The surface covered by the binder, a nanobody, consisted of helices and adjoining loops on an HTH-like domain-containing protein from Alphaproteobacteria. All structures and outcomes described here were computed, and none was measured.

Target sequence: MRLEDAAKALRAMYDDPATGKAVSIHLFGIRYADSLKGMPLEEIVIRAGLPKSYQTEVRKGINLARHVVEK

Starting binder sequence: QVQLQESGGGLVMTGGSLRLSCAVSGRIFSLAIVAWFRQAPGKEREFVSGMDLIIGVTYSADSVKDRFTISRDKTKNTVYLQMNSLKPEDTAVYYCAAALKATDDEEILLRSVDYWGQGTQVTVSS

Residues were numbered sequentially along each chain, without an antibody numbering scheme. At the start, the binder's CDR2 lay against target Asp5, Lys8, Ala9, Met13 and Tyr32. CDR1 and CDR3 both hydrogen-bonded to target Arg31, and CDR3 also reached Met1, Asp34 and Ala65. Every substitution was made in the binder, on the best design so far, and was carried forward only where stated.

Changing aspartate 52 to glutamate in CDR2 probably left the binder holding the target less tightly. Asp52 had hydrogen-bonded to and packed against target Tyr32, whereas the mutant could not be placed reliably on the target. The extra methylene may have suited this site poorly.

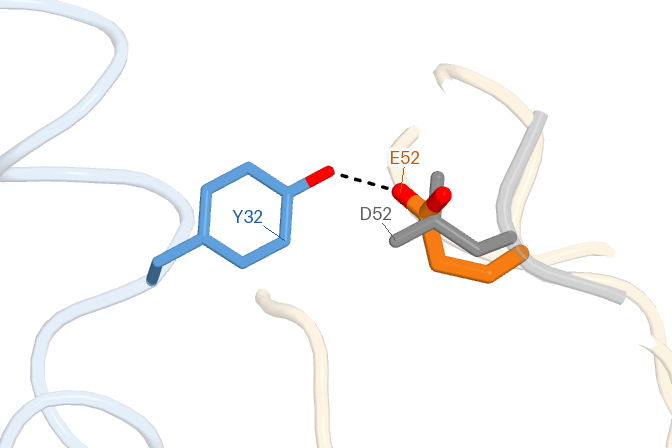
Aspartate 52 to glutamate beside target Tyr32, with the old side chain in gray, the new one in orange and target residues in blue. Only one of the repeated predictions is pictured each time, with dashes for its possible hydrogen bonds; some don't hold up in repeat predictions, and the text doesn't count them.

The predicted consequence of changing phenylalanine 29 to arginine in CDR1 was stronger binding. Both residues hydrogen-bonded to target Arg31 through their backbone, but arginine added a salt bridge with target Asp16. This charge pairing, unavailable to a phenyl ring, plausibly explained the gain, and Arg29 was carried forward.

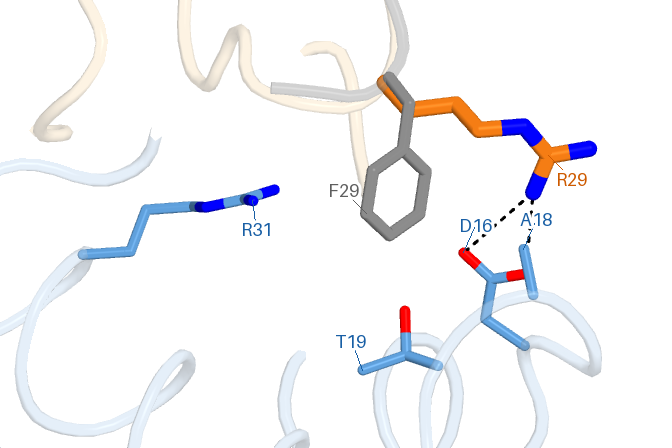
Phenylalanine 29 to arginine, with target Asp16, Ala18, Thr19 and Arg31.

Compared with the best design so far, the mutant carrying serine 30 to alanine in CDR1 showed about the same predicted affinity. Serine had rested against target Glu70, while alanine only grazed Arg31, and binder Ile108 gained packing on target Asp34. The serine hydroxyl appeared dispensable, but the substitution was not kept.

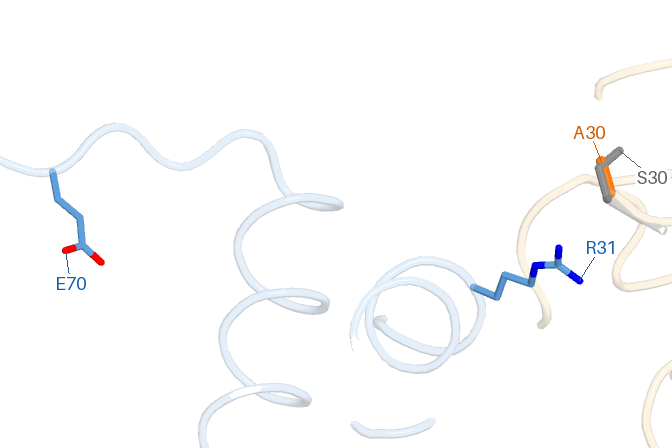
Serine 30 to alanine, with target Arg31 and Glu70.

Modelled engagement of the target by the lysine 101 to arginine mutant intensified. This CDR3 residue kept its hydrogen bond to the backbone of target Ala65, and its packing moved from Arg31 to Ala65. The broad guanidinium group may have fitted better there, although binder Arg27 lost its hold on target Lys71. Arg101 was carried forward.

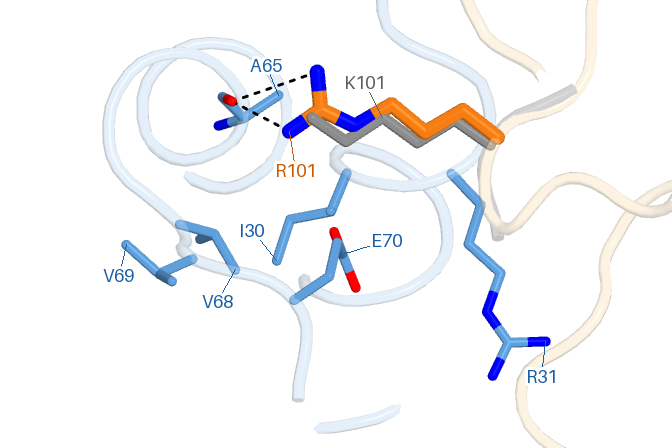
Lysine 101 to arginine, with target Ile30, Arg31, Ala65 and Val68 to Glu70.

Aspartate 52 to glutamate, repeated on this updated design, was expected to give looser binding than the best design so far. This time glutamate kept the hydrogen bond and packing with target Tyr32, and binder Thr103 gained a hydrogen bond to target Asp34. The contacts did not explain the loss, but the shorter acid had been favored in both backgrounds.

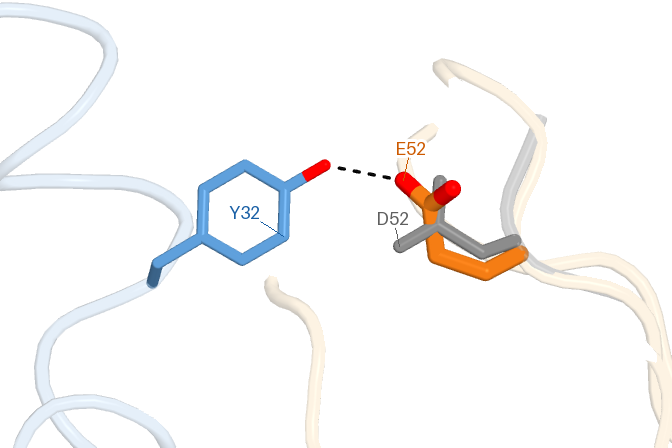
Aspartate 52 to glutamate in the updated design, with target Tyr32.

Changing leucine 100 to lysine in CDR3 probably tightened binding. Leucine had only brushed target Arg31, whereas lysine hydrogen-bonded to the backbone of Glu70. Binder Arg101 also gained a bond to the backbone of target Val68, and Ile108 packed on target Asp34. A long hydrogen-bond donor apparently suited the exposed carbonyls of the target's C-terminal loop, and Lys100 was carried forward.

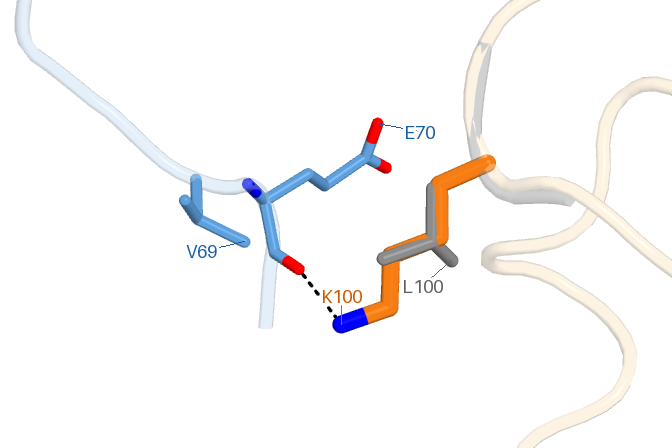
Leucine 100 to lysine, with target Val69 and Glu70.

For serine 30 to tyrosine, the computed consequence was weaker binding. Serine had lightly touched target Arg31, Glu70 and Lys71, while tyrosine only skimmed Arg31. The bonds from binder Lys100 and Arg101 to the backbone of target Glu70 and Val68 disappeared, suggesting that the bulky ring disturbed the fit along that loop.

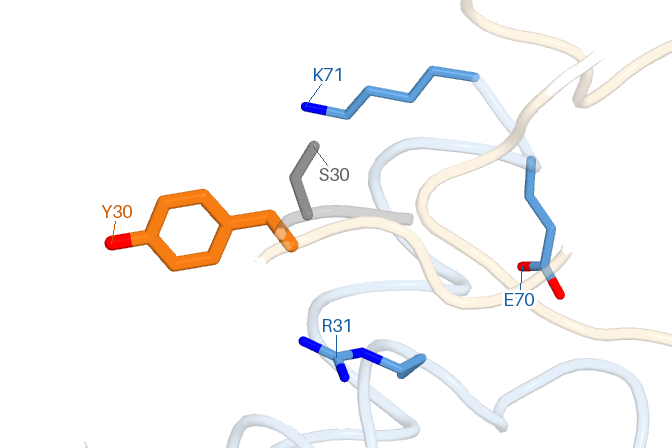
Serine 30 to tyrosine, with target Arg31, Glu70 and Lys71.

Relative to the best design so far, the arginine 29 to histidine mutant showed a predicted loss of affinity. Histidine kept the backbone bond to target Arg31 and packed on Ala18, but the salt bridge with Asp16 became an ordinary hydrogen bond. A shorter, mostly neutral side chain seemed a poorer partner for this carboxylate.

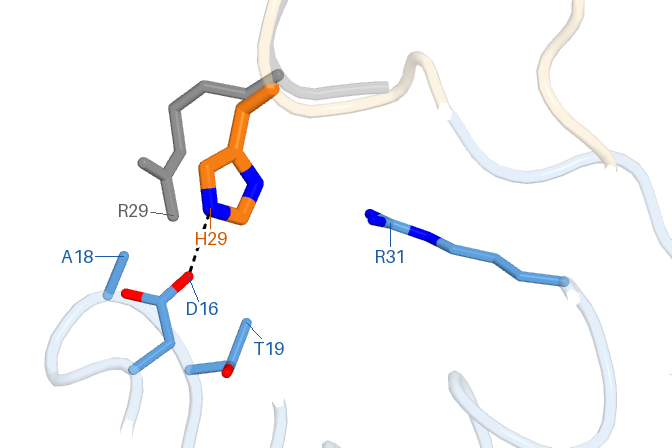
Arginine 29 to histidine, with target Asp16, Ala18, Thr19 and Arg31.

With arginine 101 to isoleucine and alanine 102 to leucine combined in CDR3, modelled engagement waned sharply. Ile101 still packed on target Arg31 but lost the packing on Ala65 and the bonds to the backbone of Ala65 and Val68. Leu102 preserved alanine's contacts with target Arg31, Tyr32 and Ser35. New contacts from binder Ala32 to target Arg31 and from Thr103 to Asp34 did not compensate. Losing the donor at position 101 was a plausible cause, though neither substitution was tested alone.

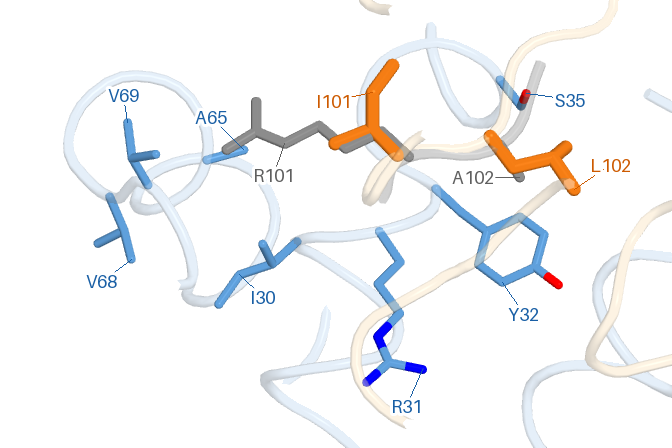
Arginine 101 to isoleucine and alanine 102 to leucine, with target Ile30 to Tyr32, Ser35, Ala65, Val68 and Val69.

The mutant combining arginine 29 to glycine with valine 57 to threonine in CDR2 was expected to bind less tightly than the best design so far. Glycine retained the backbone bond to target Arg31 but had no side chain to pair with Asp16. Threonine, like valine, only grazed target Asp5, so the missing salt bridge was the likelier explanation.

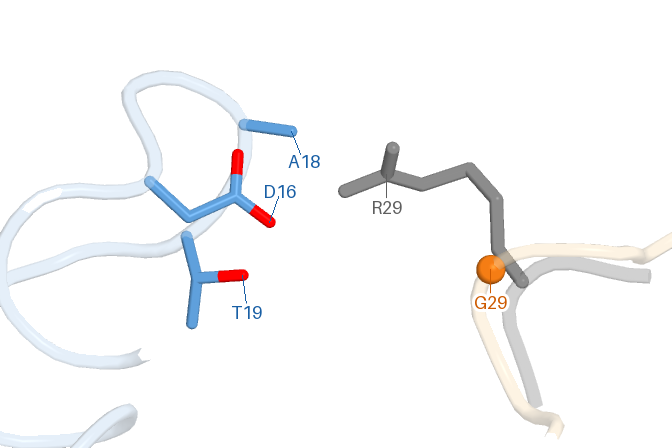
Arginine 29 to glycine, with target Asp16, Ala18 and Thr19.

Pairing arginine 29 to glycine with lysine 100 to leucine probably loosened binding. The salt bridge with target Asp16 and the bond to the backbone of Glu70 both vanished, and leucine made only glancing contact with Arg31 and Glu70. Binder Ile108 left target Asp34, while Ile55 gained a backbone bond to target Lys8. The result agreed with the earlier gains from basic residues at both positions, without separating their contributions.

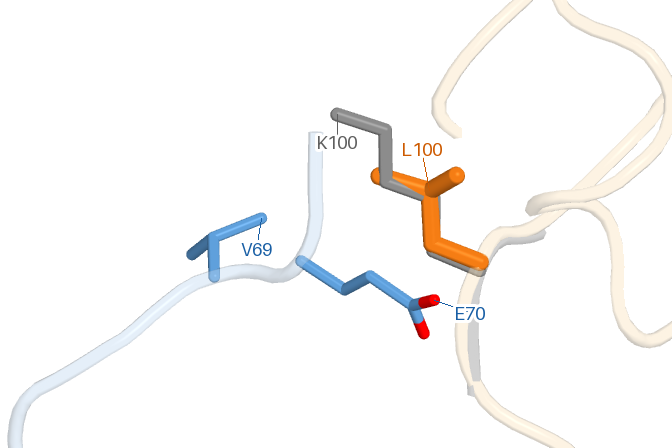
Lysine 100 to leucine, with target Val69 and Glu70.

The predicted consequence of isoleucine 54 to arginine in CDR2, together with serine 112 to glycine in CDR3, was much weaker binding. Ile54 had packed on target Ala9, Met13 and Tyr32, whereas Ser112 had scarcely reached Asp34. No dependable binding orientation emerged for the mutant. Placing a charge on that hydrophobic patch was a likely cause, although added flexibility from glycine could not be excluded.

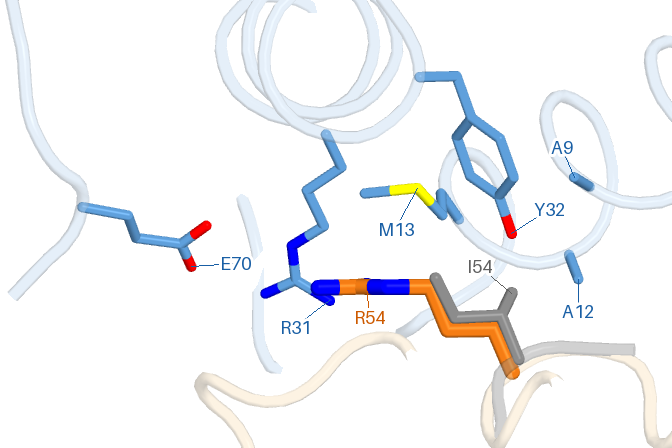
Isoleucine 54 to arginine, laid onto the earlier design's pose, with target Ala9, Ala12, Met13, Arg31, Tyr32 and Glu70.

Against the best design so far, the mutant carrying arginine 29 to lysine and valine 57 to leucine had lower predicted affinity. Lysine kept the backbone bond to target Arg31 but formed no salt bridge with Asp16, while leucine packed on target Asp5, which valine had only brushed. Positive charge alone may have been insufficient at position 29, though the second substitution left this uncertain.

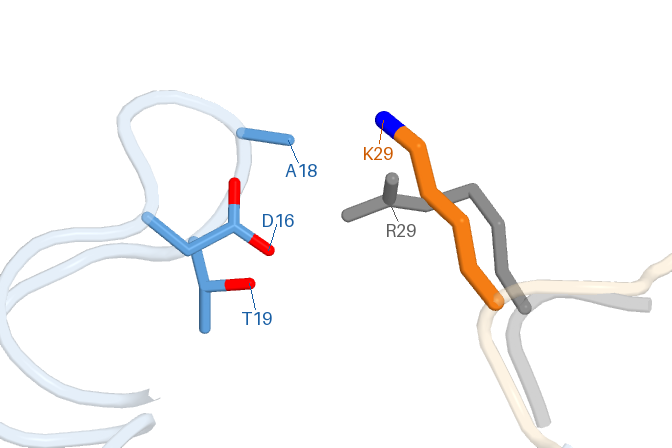
Arginine 29 to lysine, with target Asp16, Ala18 and Thr19.

Computed engagement by the aspartate 52 to tryptophan mutant fell steeply. In place of aspartate's hydrogen bond and packing with target Tyr32, no reliable complex was obtained. Together with the glutamate mutants, this suggested that the site tolerated larger side chains poorly.

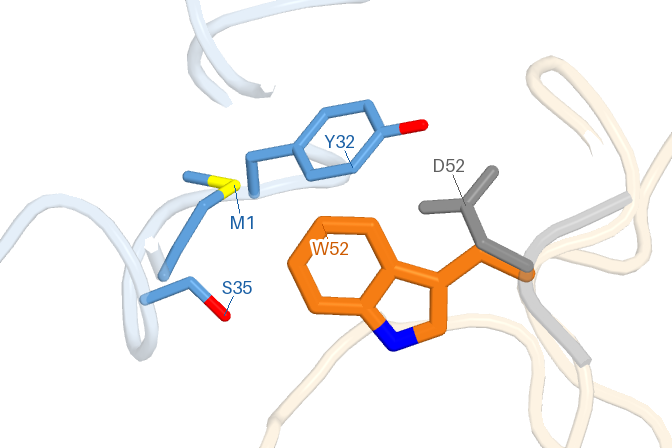
Aspartate 52 to tryptophan, with target Met1, Tyr32 and Ser35.

The isoleucine 55 to leucine mutant, altered in CDR2, was expected to bind far less tightly than the best design so far. Leucine still packed on target Asp5, Lys8 and Ala9, but binder Asp104 lost its bond to the backbone of target Met1, and Ile108 no longer packed on target Asp34. The different branching may have shifted the binder, although the local contacts did not account for so large a loss.

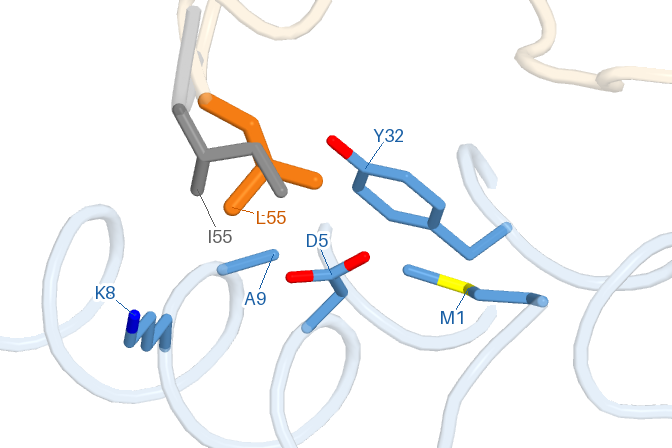
Isoleucine 55 to leucine, with target Met1, Asp5, Lys8, Ala9 and Tyr32.

Changing isoleucine 108 to leucine in CDR3 probably left binding about as tight as before. Both isomers packed on target Asp34, so branching seemed to matter little at this contact. Isoleucine was retained.

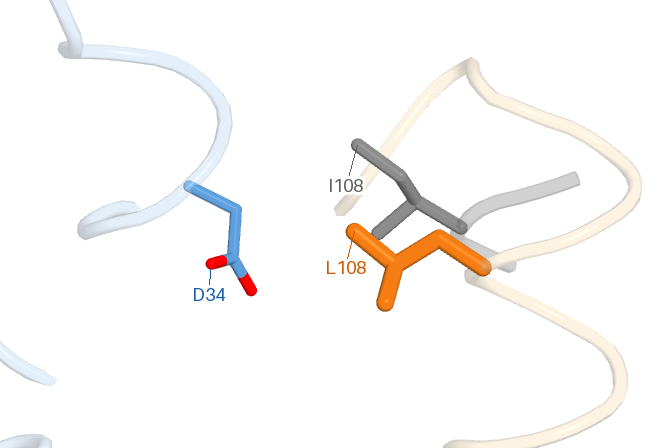
Isoleucine 108 to leucine, with target Asp34.

For serine 30 to isoleucine, combined with leucine 53 to tryptophan in CDR2, the predicted consequence was stronger binding. Binder Ile30 packed on target Glu70, which serine had only brushed, while neither residue at position 53 made a steady target contact. Elsewhere, binder Arg101 packed on target Ile30, Thr103 bonded to target Asp34 and Asp104 packed on target Met1. The contacts of binder Ala102 with target Ser35 and of Ile108 with Asp34 were lost. Closer packing at position 30 may have helped, but an indirect effect of tryptophan was also possible. Both substitutions were kept.

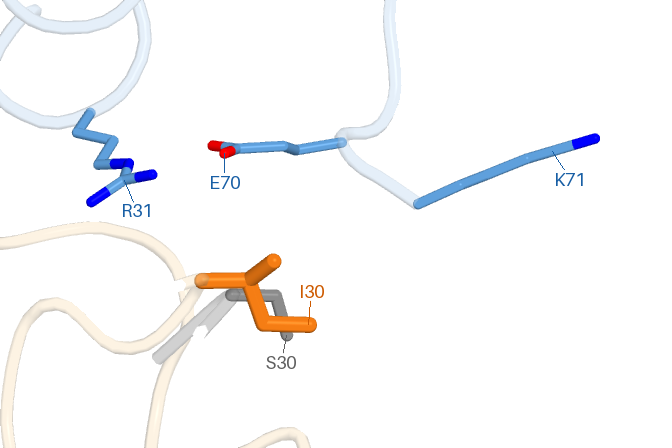
Serine 30 to isoleucine, with target Arg31, Glu70 and Lys71.

This mutant was the best design overall, with a confidently modelled interface and far stronger predicted binding than the start. It differed from the starting binder by Arg29, Ile30, Trp53, Lys100 and Arg101.

Final binder sequence: QVQLQESGGGLVMTGGSLRLSCAVSGRIRILAIVAWFRQAPGKEREFVSGMDWIIGVTYSADSVKDRFTISRDKTKNTVYLQMNSLKPEDTAVYYCAAAKRATDDEEILLRSVDYWGQGTQVTVSS

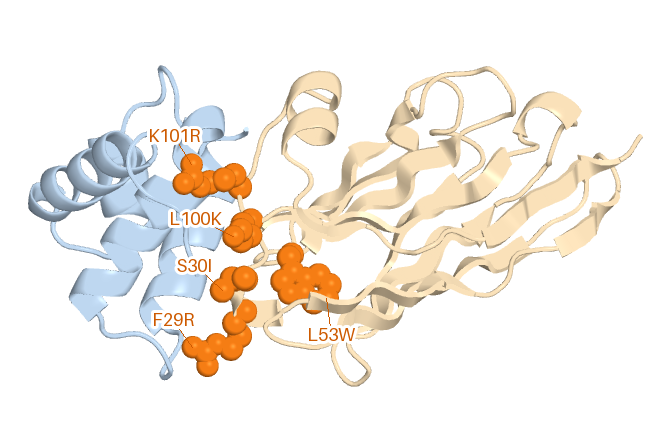
The final complex, with the target in pale blue, the binder in pale orange and side chains that differ from the start as orange spheres.

Taken together, the predictions favored a closely fitted CDR2, with a short acid at binder position 52 against target Tyr32, isoleucine at 54 on Met13 and Tyr32, and isoleucine at 55 on the helix bearing Asp5 to Ala9. They favored long, basic donors at 100 and 101, with lysine bonding to the backbone of target Glu70 and arginine to that of Ala65 and Val68. Arginine was preferred at 29, apparently for pairing with target Asp16, although that salt bridge was not evident in the final complex. Backbone bonds from binder positions 29 and 102 to target Arg31 persisted, and Thr103 and Asp104 held target Asp34 and Met1. Position 30 accepted small residues or, alongside Trp53, isoleucine. The predictions argued against larger residues at 52, leucine at 55, tyrosine at 30 and replacing Arg29 or Lys100. On the evidence of double mutants only, they also disfavored a charge at 54 and a nonpolar side chain at 101.